Engineer: The target is an AraC effector-binding domain-containing protein.

Target sequence: MNTEIVHKGEFTLCGISTRTTNAEEMSGKGRLSQLWQDYFSSSLASRVADPSSQLIYALYTDYESDASGAYTVIVGQDVAAEEVNPADGYQYAKVPEGKYMVFTVPAGPVYEKVAQTWGEIWAYFQNAAEVRTYIGDYECYDSRNADPAEIKIYIGIQ

Starting nanobody, numbered sequentially: QVQLQESGGGLVQPGGSLRLSCAASGDTFSFIMMGWYRQSPGKQRELVATILPGGYIFHVYSVKGRFTISRENAKNAWYLQMNSLKPEDTGVYYCHAKDLGLRDSWGQGTQVTVSS

Here is the predicted structure of the unmutated complex.
Amino acid sequence: MNTEIVHKGEFTLCGISTRTTNAEEMSGKGRLSQLWQDYFSSSLASRVADPSSQLIYALYTDYESDASGAYTVIVGQDVAAEEVNPADGYQYAKVPEGKYMVFTVPAGPVYEKVAQTWGEIWAYFQNAAEVRTYIGDYECYDSRNADPAEIKIYIGIQ
Amino acid sequence: QVQLQESGGGLVQPGGSLRLSCAASGDTFSFIMMGWYRQSPGKQRELVATILPGGYIFHVYSVKGRFTISRENAKNAWYLQMNSLKPEDTGVYYCHAKDLGLRDSWGQGTQVTVSS
Repeated sequence: MNTEIVHKGEFTLCGISTRTTNAEEMSGKGRLSQLWQDYFSSSLASRVADPSSQLIYALYTDYESDASGAYTVIVGQDVAAEEVNPADGYQYAKVPEGKYMVFTVPAGPVYEKVAQTWGEIWAYFQNAAEVRTYIGDYECYDSRNADPAEIKIYIGIQ
Repeated sequence: QVQLQESGGGLVQPGGSLRLSCAASGDTFSFIMMGWYRQSPGKQRELVATILPGGYIFHVYSVKGRFTISRENAKNAWYLQMNSLKPEDTGVYYCHAKDLGLRDSWGQGTQVTVSS
């Protein structure tokens, strides 16, 4: 498991959002599959000048408490502040400035490796010295380089 | 460039079952969608089912409970198990993938005919 700690500045996402719990997602009545389908059916990707250099984000935020409570997920892409237009029907959110522990998803099938990496993250934080903030955690899907694409999970820490 | 090839289509009676397979010619590591579309006569191609980031599975309402999508990473393949088939399921079924650059890959299609 490859990790590092970085400081990230604030940035703005434009995306599609839903609110759910881990219990709902595990019960087969979850909302995240529809969220990703709505994103891929939307026109959001056509708003970037170079689709082959696009970054896709999944932001986990608005935690009711910790990972055991409700949270909001926003799937989308970063936009410049002057491009924000709430009347367009998309959700806008700020990814907080802060300190993040970064977990690099290993090469392999994306959906399998992303899920495995979250399992490793949860195991790591059971006994870690670092304390999660729950102000925002996110996945970054980076296809700007040729194959393989880079995927990283950013966990907010104190 | 990855090439996709479907197999498993055919003629079946209403209530019957078929299993479609999609084989990819290269690795599927960069795929963020891996799924199935279908095109019925006189209609536009429509999504049937797909596997999404995080391992989430989506089925359109009309097939929910009857069709099951699955994958086999070791073979660079994914499948559509189709049960309780109805005449309205008749059409050409295409496997589909979308990569991290949002580029689509399509198979050539396999015919499914559900006829009494």

Analyst: All structures and outcomes here are computed predictions, untested by experiment.

Engineer: What does p.Phe31Ala/p.Gly54Glu/p.Phe58Trp do in the binder's CDR1 and CDR2?

Analyst: Predicted affinity falls, so the start remains the current lead. Neither design has a reliable pose, so contacts cannot explain the drop.

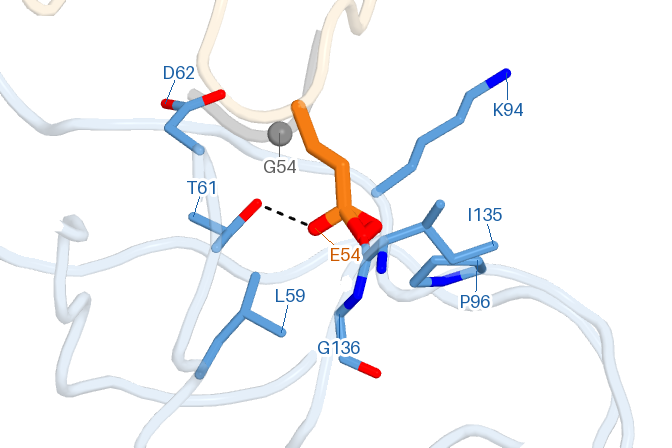
Binder p.Gly54Glu near target Thr61 and Lys94, with the start overlaid on the variant's pose (old side chain gray, new orange, target residues blue). Dashes in these pictures mark polar contacts in a single prediction; a bond that most other predictions lack is treated as absent in the text.

Engineer: And p.Tyr56Thr/p.Phe58Leu/p.Gly101Tyr, which extends to CDR3?

Analyst: It also lowers predicted affinity, and the start stays. CDR2 loses two aromatic rings and CDR3 gains one, but their placement on the target is uncertain.

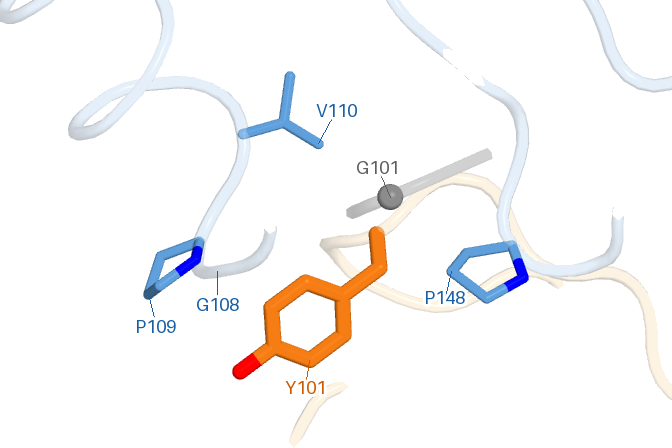
Binder p.Gly101Tyr near target Pro109 and Val110, with the start overlaid on the variant's pose.

Engineer: What about p.Ile51Tyr/p.Pro53Val/p.Tyr56Phe, all in CDR2?

Analyst: Predicted affinity rises sharply, making this the current lead. A well-defined pose appears: binder Tyr51 rests against target Tyr111, Val53 against target Trp36 and Tyr141, and Phe56 against the target helix bearing Leu32, Ser33 and Trp36. Replacing proline may free the backbone, and shedding the hydroxyl at 56 may suit that largely nonpolar patch, but the individual effects are not separated.

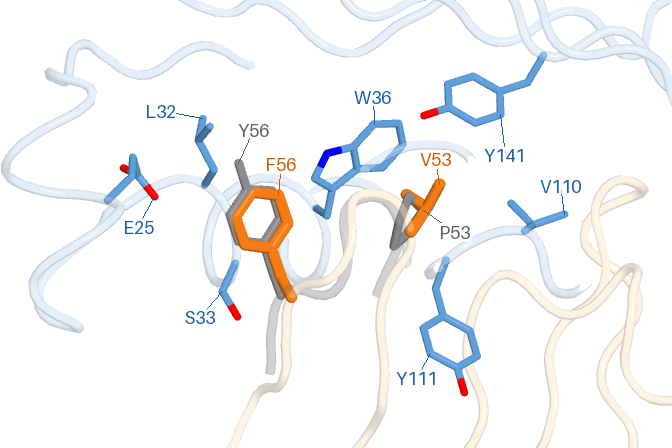
Binder p.Pro53Val/p.Tyr56Phe with target Leu32, Ser33, Trp36 and Tyr141.

Engineer: How does p.Met34Trp/p.Phe56Lys fare on that background?

Analyst: Predicted affinity falls steeply, and the pose becomes unreliable. In the current lead, binder Met34 in CDR1 lies against target Tyr111. Tryptophan may be too bulky there, while lysine would bring a charge beside target Leu32 and Trp36.

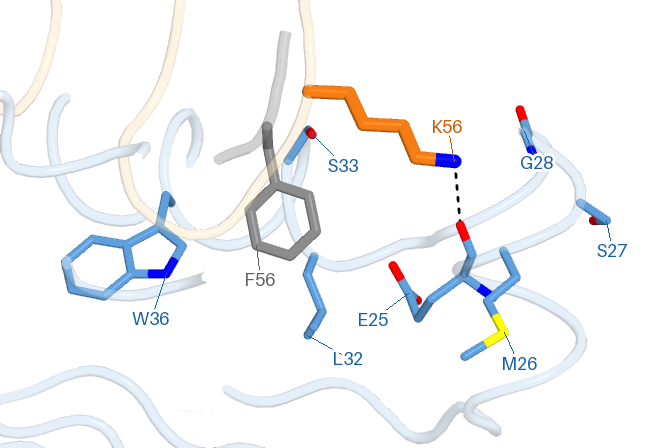
Binder p.Phe56Lys with target Leu32, Ser33 and Trp36.

Engineer: What follows from p.Val53Met/p.Phe58Tyr/p.Leu102Phe?

Analyst: A large fall in predicted affinity, with no dependable pose. Binder Leu102 had sat among target Phe40, Ala45, Val48 and Ile56, and Val53 against aromatic rings, so larger residues may crowd either site. Binder Phe58 had only grazed target Ser33 and Gln34.

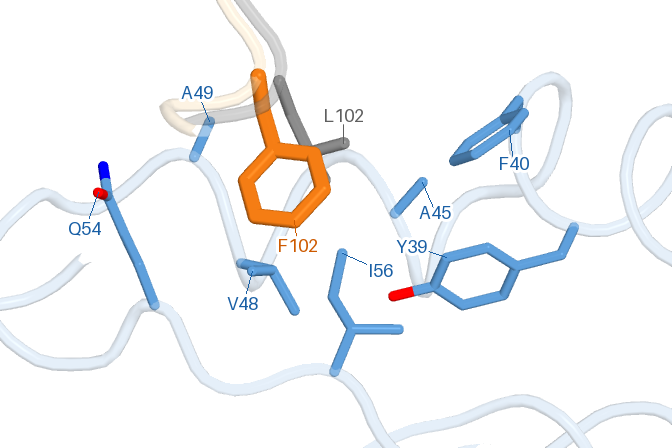
Binder p.Leu102Phe, overlaid on the current lead's pose, with target Phe40, Val48 and Ile56.

Engineer: And p.Phe31Glu/p.Gly55Pro/p.Gly101Leu?

Analyst: Predicted affinity drops far, and the placement is uncertain. Binder Gly55 had a backbone-to-backbone hydrogen bond with target Tyr111. Proline restricts the backbone and lacks an amide hydrogen, so it could disrupt that bond. The other two positions had hardly met the target.

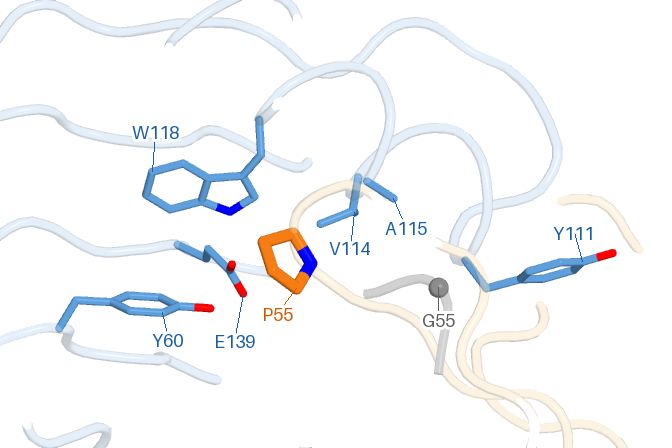
Binder p.Gly55Pro, overlaid on the current lead's pose, with target Tyr111 and Val114.

Engineer: What happens with p.Phe29Trp/p.Tyr51Arg/p.Phe56Asn?

Analyst: This variant falls far in predicted affinity and has no clear pose. Binder Phe29 had lain against target Gly108 and Pro109, its backbone hydrogen-bonded to that of target Val110. Tryptophan might disturb this, and polar replacements at binder 51 and 56 probably sacrifice ring packing.

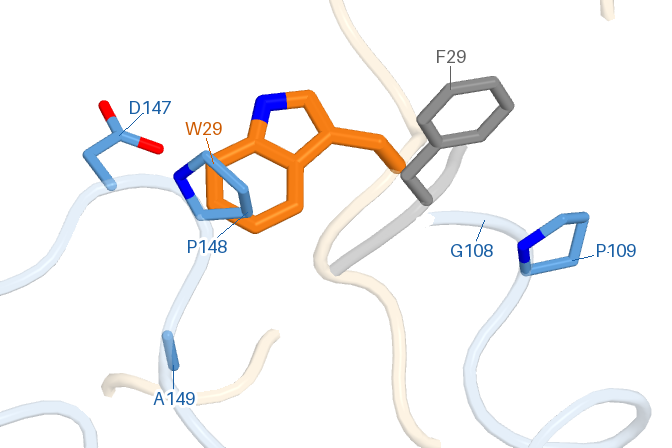
Binder p.Phe29Trp, overlaid on the current lead's pose, with target Gly108 and Pro109.

Engineer: How about p.Phe56Tyr/p.Leu102Phe?

Analyst: Predicted affinity is much lower, with no trustworthy pose. The restored hydroxyl may be hard to bury near target Leu32 and Trp36, or phenylalanine may overfill leucine's niche beside target Phe40. Either could be responsible.

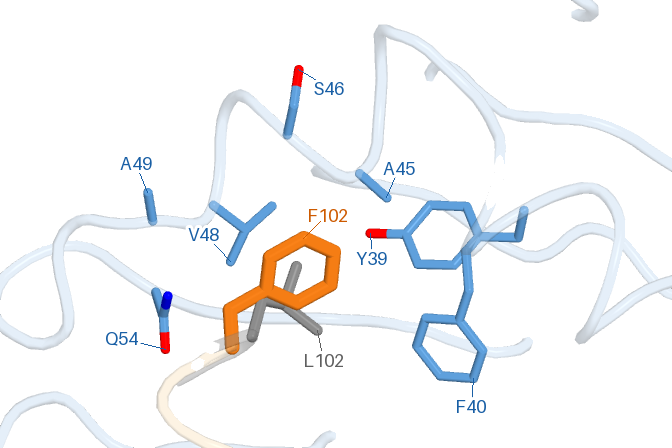
Binder p.Leu102Phe with target Phe40, Ala45 and Val48.

Engineer: What does p.Leu52Ile/p.Lys98Phe/p.Gly101His give?

Analyst: A steep fall in predicted affinity, and an unresolved pose. Binder Leu52 had touched target Ser33 and Phe40, with binder Lys98 also leaning on Phe40. A rigid ring may fit there less easily than lysine's flexible chain, though the contacts single out no mutation.

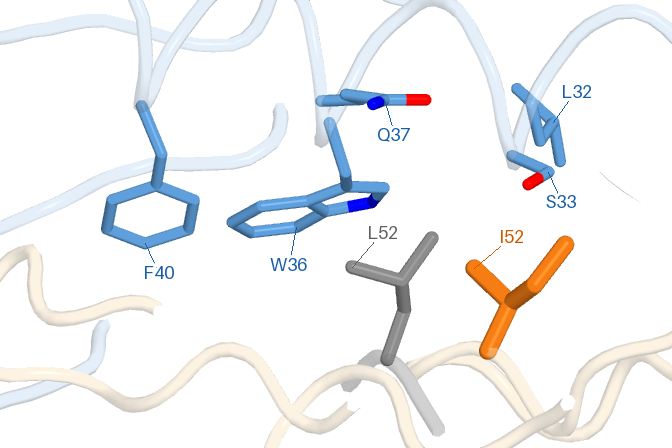
Binder p.Leu52Ile with target Ser33, Trp36, Gln37 and Phe40.

Engineer: And p.Gly54Lys/p.Phe56Gly?

Analyst: Predicted affinity falls heavily, and the pose is again doubtful. Glycine at binder 56 removes the side chain that covered target Leu32, Ser33 and Trp36, a plausible cost. Binder Gly54 had only brushed target Tyr111, Val114 and Ala115, and lysine's effect there is unclear.

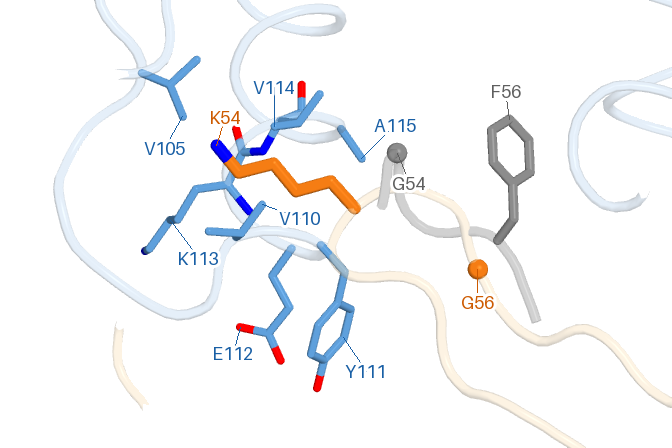
Binder p.Gly54Lys/p.Phe56Gly, overlaid on the current lead's pose, with target Tyr111, Val114 and Ala115.

Engineer: What about p.Phe29Asp/p.Leu52Ile/p.Gly54Arg?

Analyst: Predicted affinity rises, and this becomes the current lead. Binder Arg54 forms a salt bridge with target Glu139, hydrogen-bonds to target Tyr60 and lies along target Val114 and Trp118. Binder Ile52 keeps leucine's contacts and adds target Trp36 and Gln37, so it is tolerated here despite its earlier losing combination. Binder Asp29 retains phenylalanine's contacts, suggesting that the ring is dispensable.

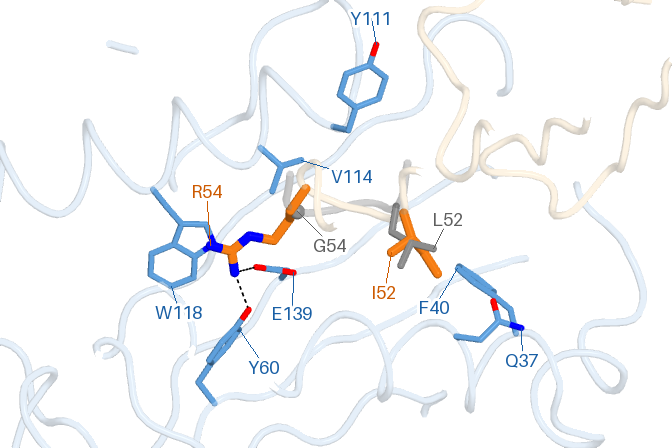
Binder p.Leu52Ile/p.Gly54Arg with target Gln37, Tyr60, Trp118 and Glu139.

Engineer: How does p.Ile32Arg/p.Gly55Arg/p.Ile57Asn compare?

Analyst: It falls far below the current lead in predicted affinity and cannot be placed reliably. Binder Ile32 had offered a nonpolar surface to target Phe40, which arginine may match poorly. A side chain at binder 55 might strain the backbone bond to target Tyr111. Binder Ile57 had merely skimmed target Ser33.

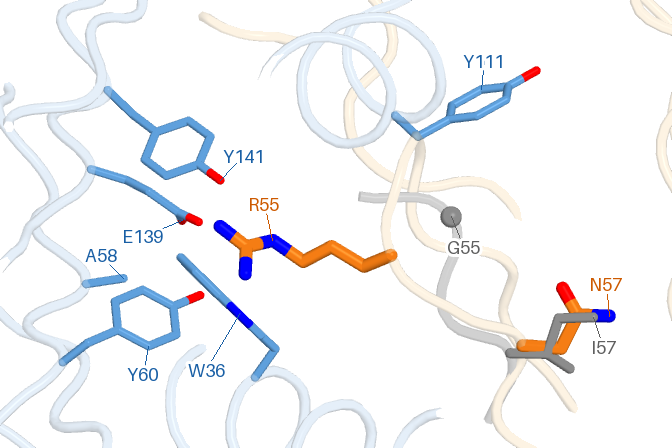
Binder p.Gly55Arg/p.Ile57Asn, overlaid on the current lead's pose, with target Trp36, Tyr111 and Glu139.

Engineer: And p.Arg54Gly/p.Phe56Leu?

Analyst: Predicted affinity goes up, so both mutations enter the current lead. Arginine's salt bridge and hydrogen bond disappear, and binder Leu56 keeps target Leu32 and Ser33 but loses Trp36. Binder Val53 gains target Val110 and Val114, while it and Ile52 leave target Phe40, and binder Phe58 leaves target Gln34. The loop may settle better with smaller residues, but the contacts do not fully explain the gain.

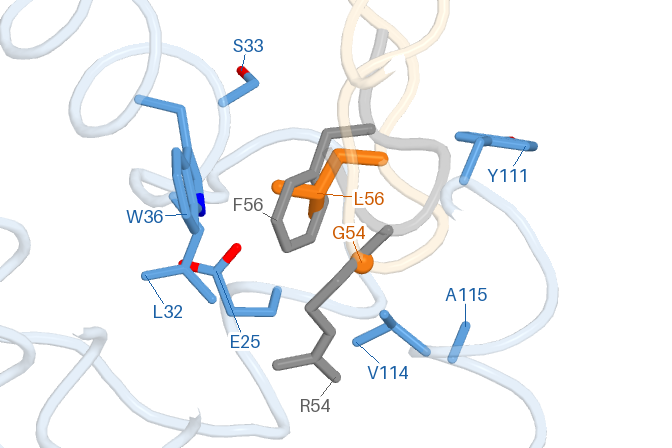
Binder p.Arg54Gly/p.Phe56Leu with target Leu32, Ser33, Tyr111 and Val114.

Engineer: What comes of p.Tyr51His/p.Leu102Pro?

Analyst: Predicted affinity plunges, leaving no credible pose. Histidine offers target Tyr111 a smaller, more polar ring. Proline may bend CDR3 and underfill the site around target Val48 and Ile56.

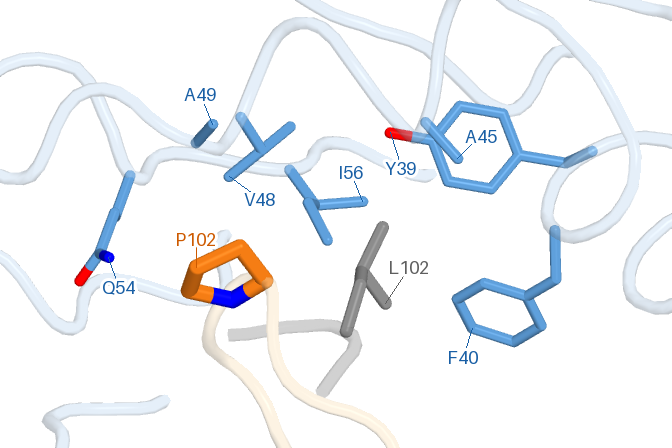
Binder p.Leu102Pro with target Phe40, Ala45, Val48 and Ile56.

Engineer: How about p.Asp29Tyr/p.Phe58His?

Analyst: Predicted affinity falls, so the current lead stands. Binder Tyr29 makes the same contacts as aspartate. Binder His58 exchanges phenylalanine's packing against target Gln37 for packing and a hydrogen bond with target Ser33. That may be a poor trade, although losing the charge at 29 could also matter.

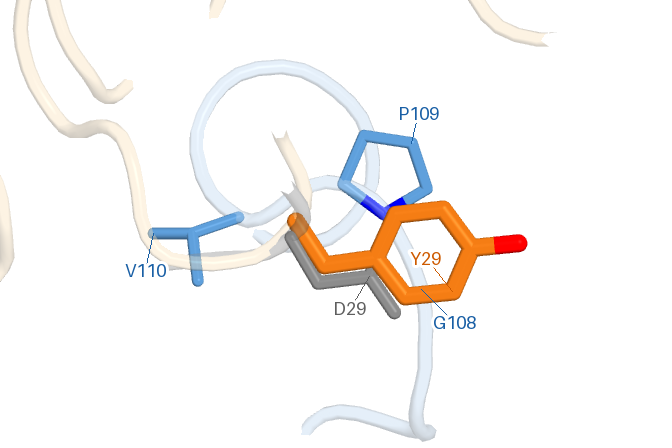
Binder p.Asp29Tyr with target Gly108, Pro109 and Val110.

Engineer: And p.Asp29Ser/p.Met33Gly/p.Val53Leu?

Analyst: There is a large drop in predicted affinity, and the pose turns uncertain. Glycine removes the binder Met33 side chain that met target Phe40. Leucine may crowd valine's place among target Trp36, Val110, Val114 and Tyr141. Serine could in principle keep the backbone bond to target Val110.

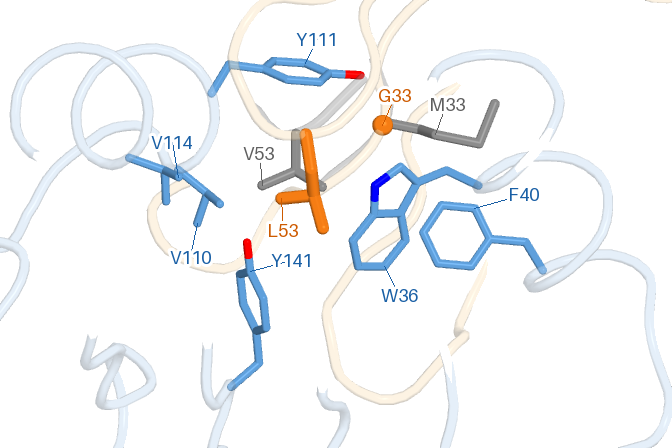
Binder p.Met33Gly/p.Val53Leu with target Trp36, Phe40, Val110 and Tyr141.

Engineer: Which design is best overall?

Analyst: The one carrying p.Phe29Asp/p.Ile51Tyr/p.Leu52Ile/p.Pro53Val/p.Tyr56Leu. Its predicted affinity is far above the start's, and its interface is modelled with confidence.

Its sequence: QVQLQESGGGLVQPGGSLRLSCAASGDTDSFIMMGWYRQSPGKQRELVATYIVGGLIFHVYSVKGRFTISRENAKNAWYLQMNSLKPEDTGVYYCHAKDLGLRDSWGQGTQVTVSS

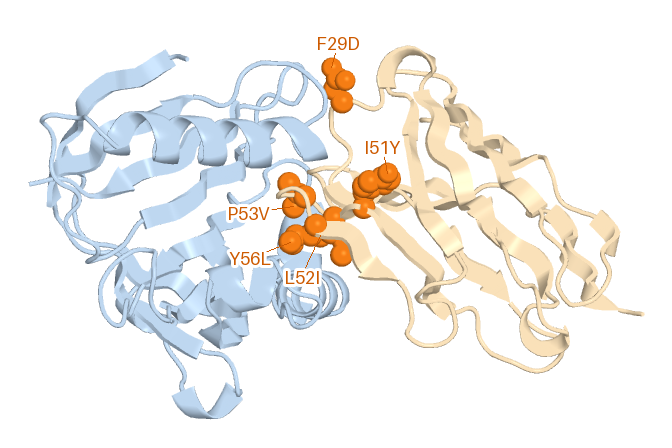
The whole final complex, with the target pale blue, the binder pale orange and side chains that differ from the start as orange spheres.

Engineer: What does this target want from a binder?

Analyst: The predictions favor closely fitted, mostly nonpolar side chains, although every variant combines mutations, so individual preferences are inferences. In CDR2, that means aromatic Tyr51 against target Tyr111, branched Ile52 and compact Val53 around target Trp36, leucine or phenylalanine at 56 beside target Leu32, and Phe58 against target Gln37. Binder Ile32, Met33, Lys98 and Leu102 surround target Phe40, binder Met34 meets target Tyr111, and binder Leu100 covers target Tyr141 and Ile151.

Polar links come from the backbones of binder Asp29 and Gly55, and from framework Arg71 and Asn73, which engage target Glu112. The predictions disfavor combinations that enlarge binder Val53, put a ring or proline at 102, replace Gly55 or Tyr51, or put a polar residue or glycine at 56. An added salt bridge or hydrogen bond does not guarantee the highest predicted affinity: the best design does without those of binder Arg54 and His58.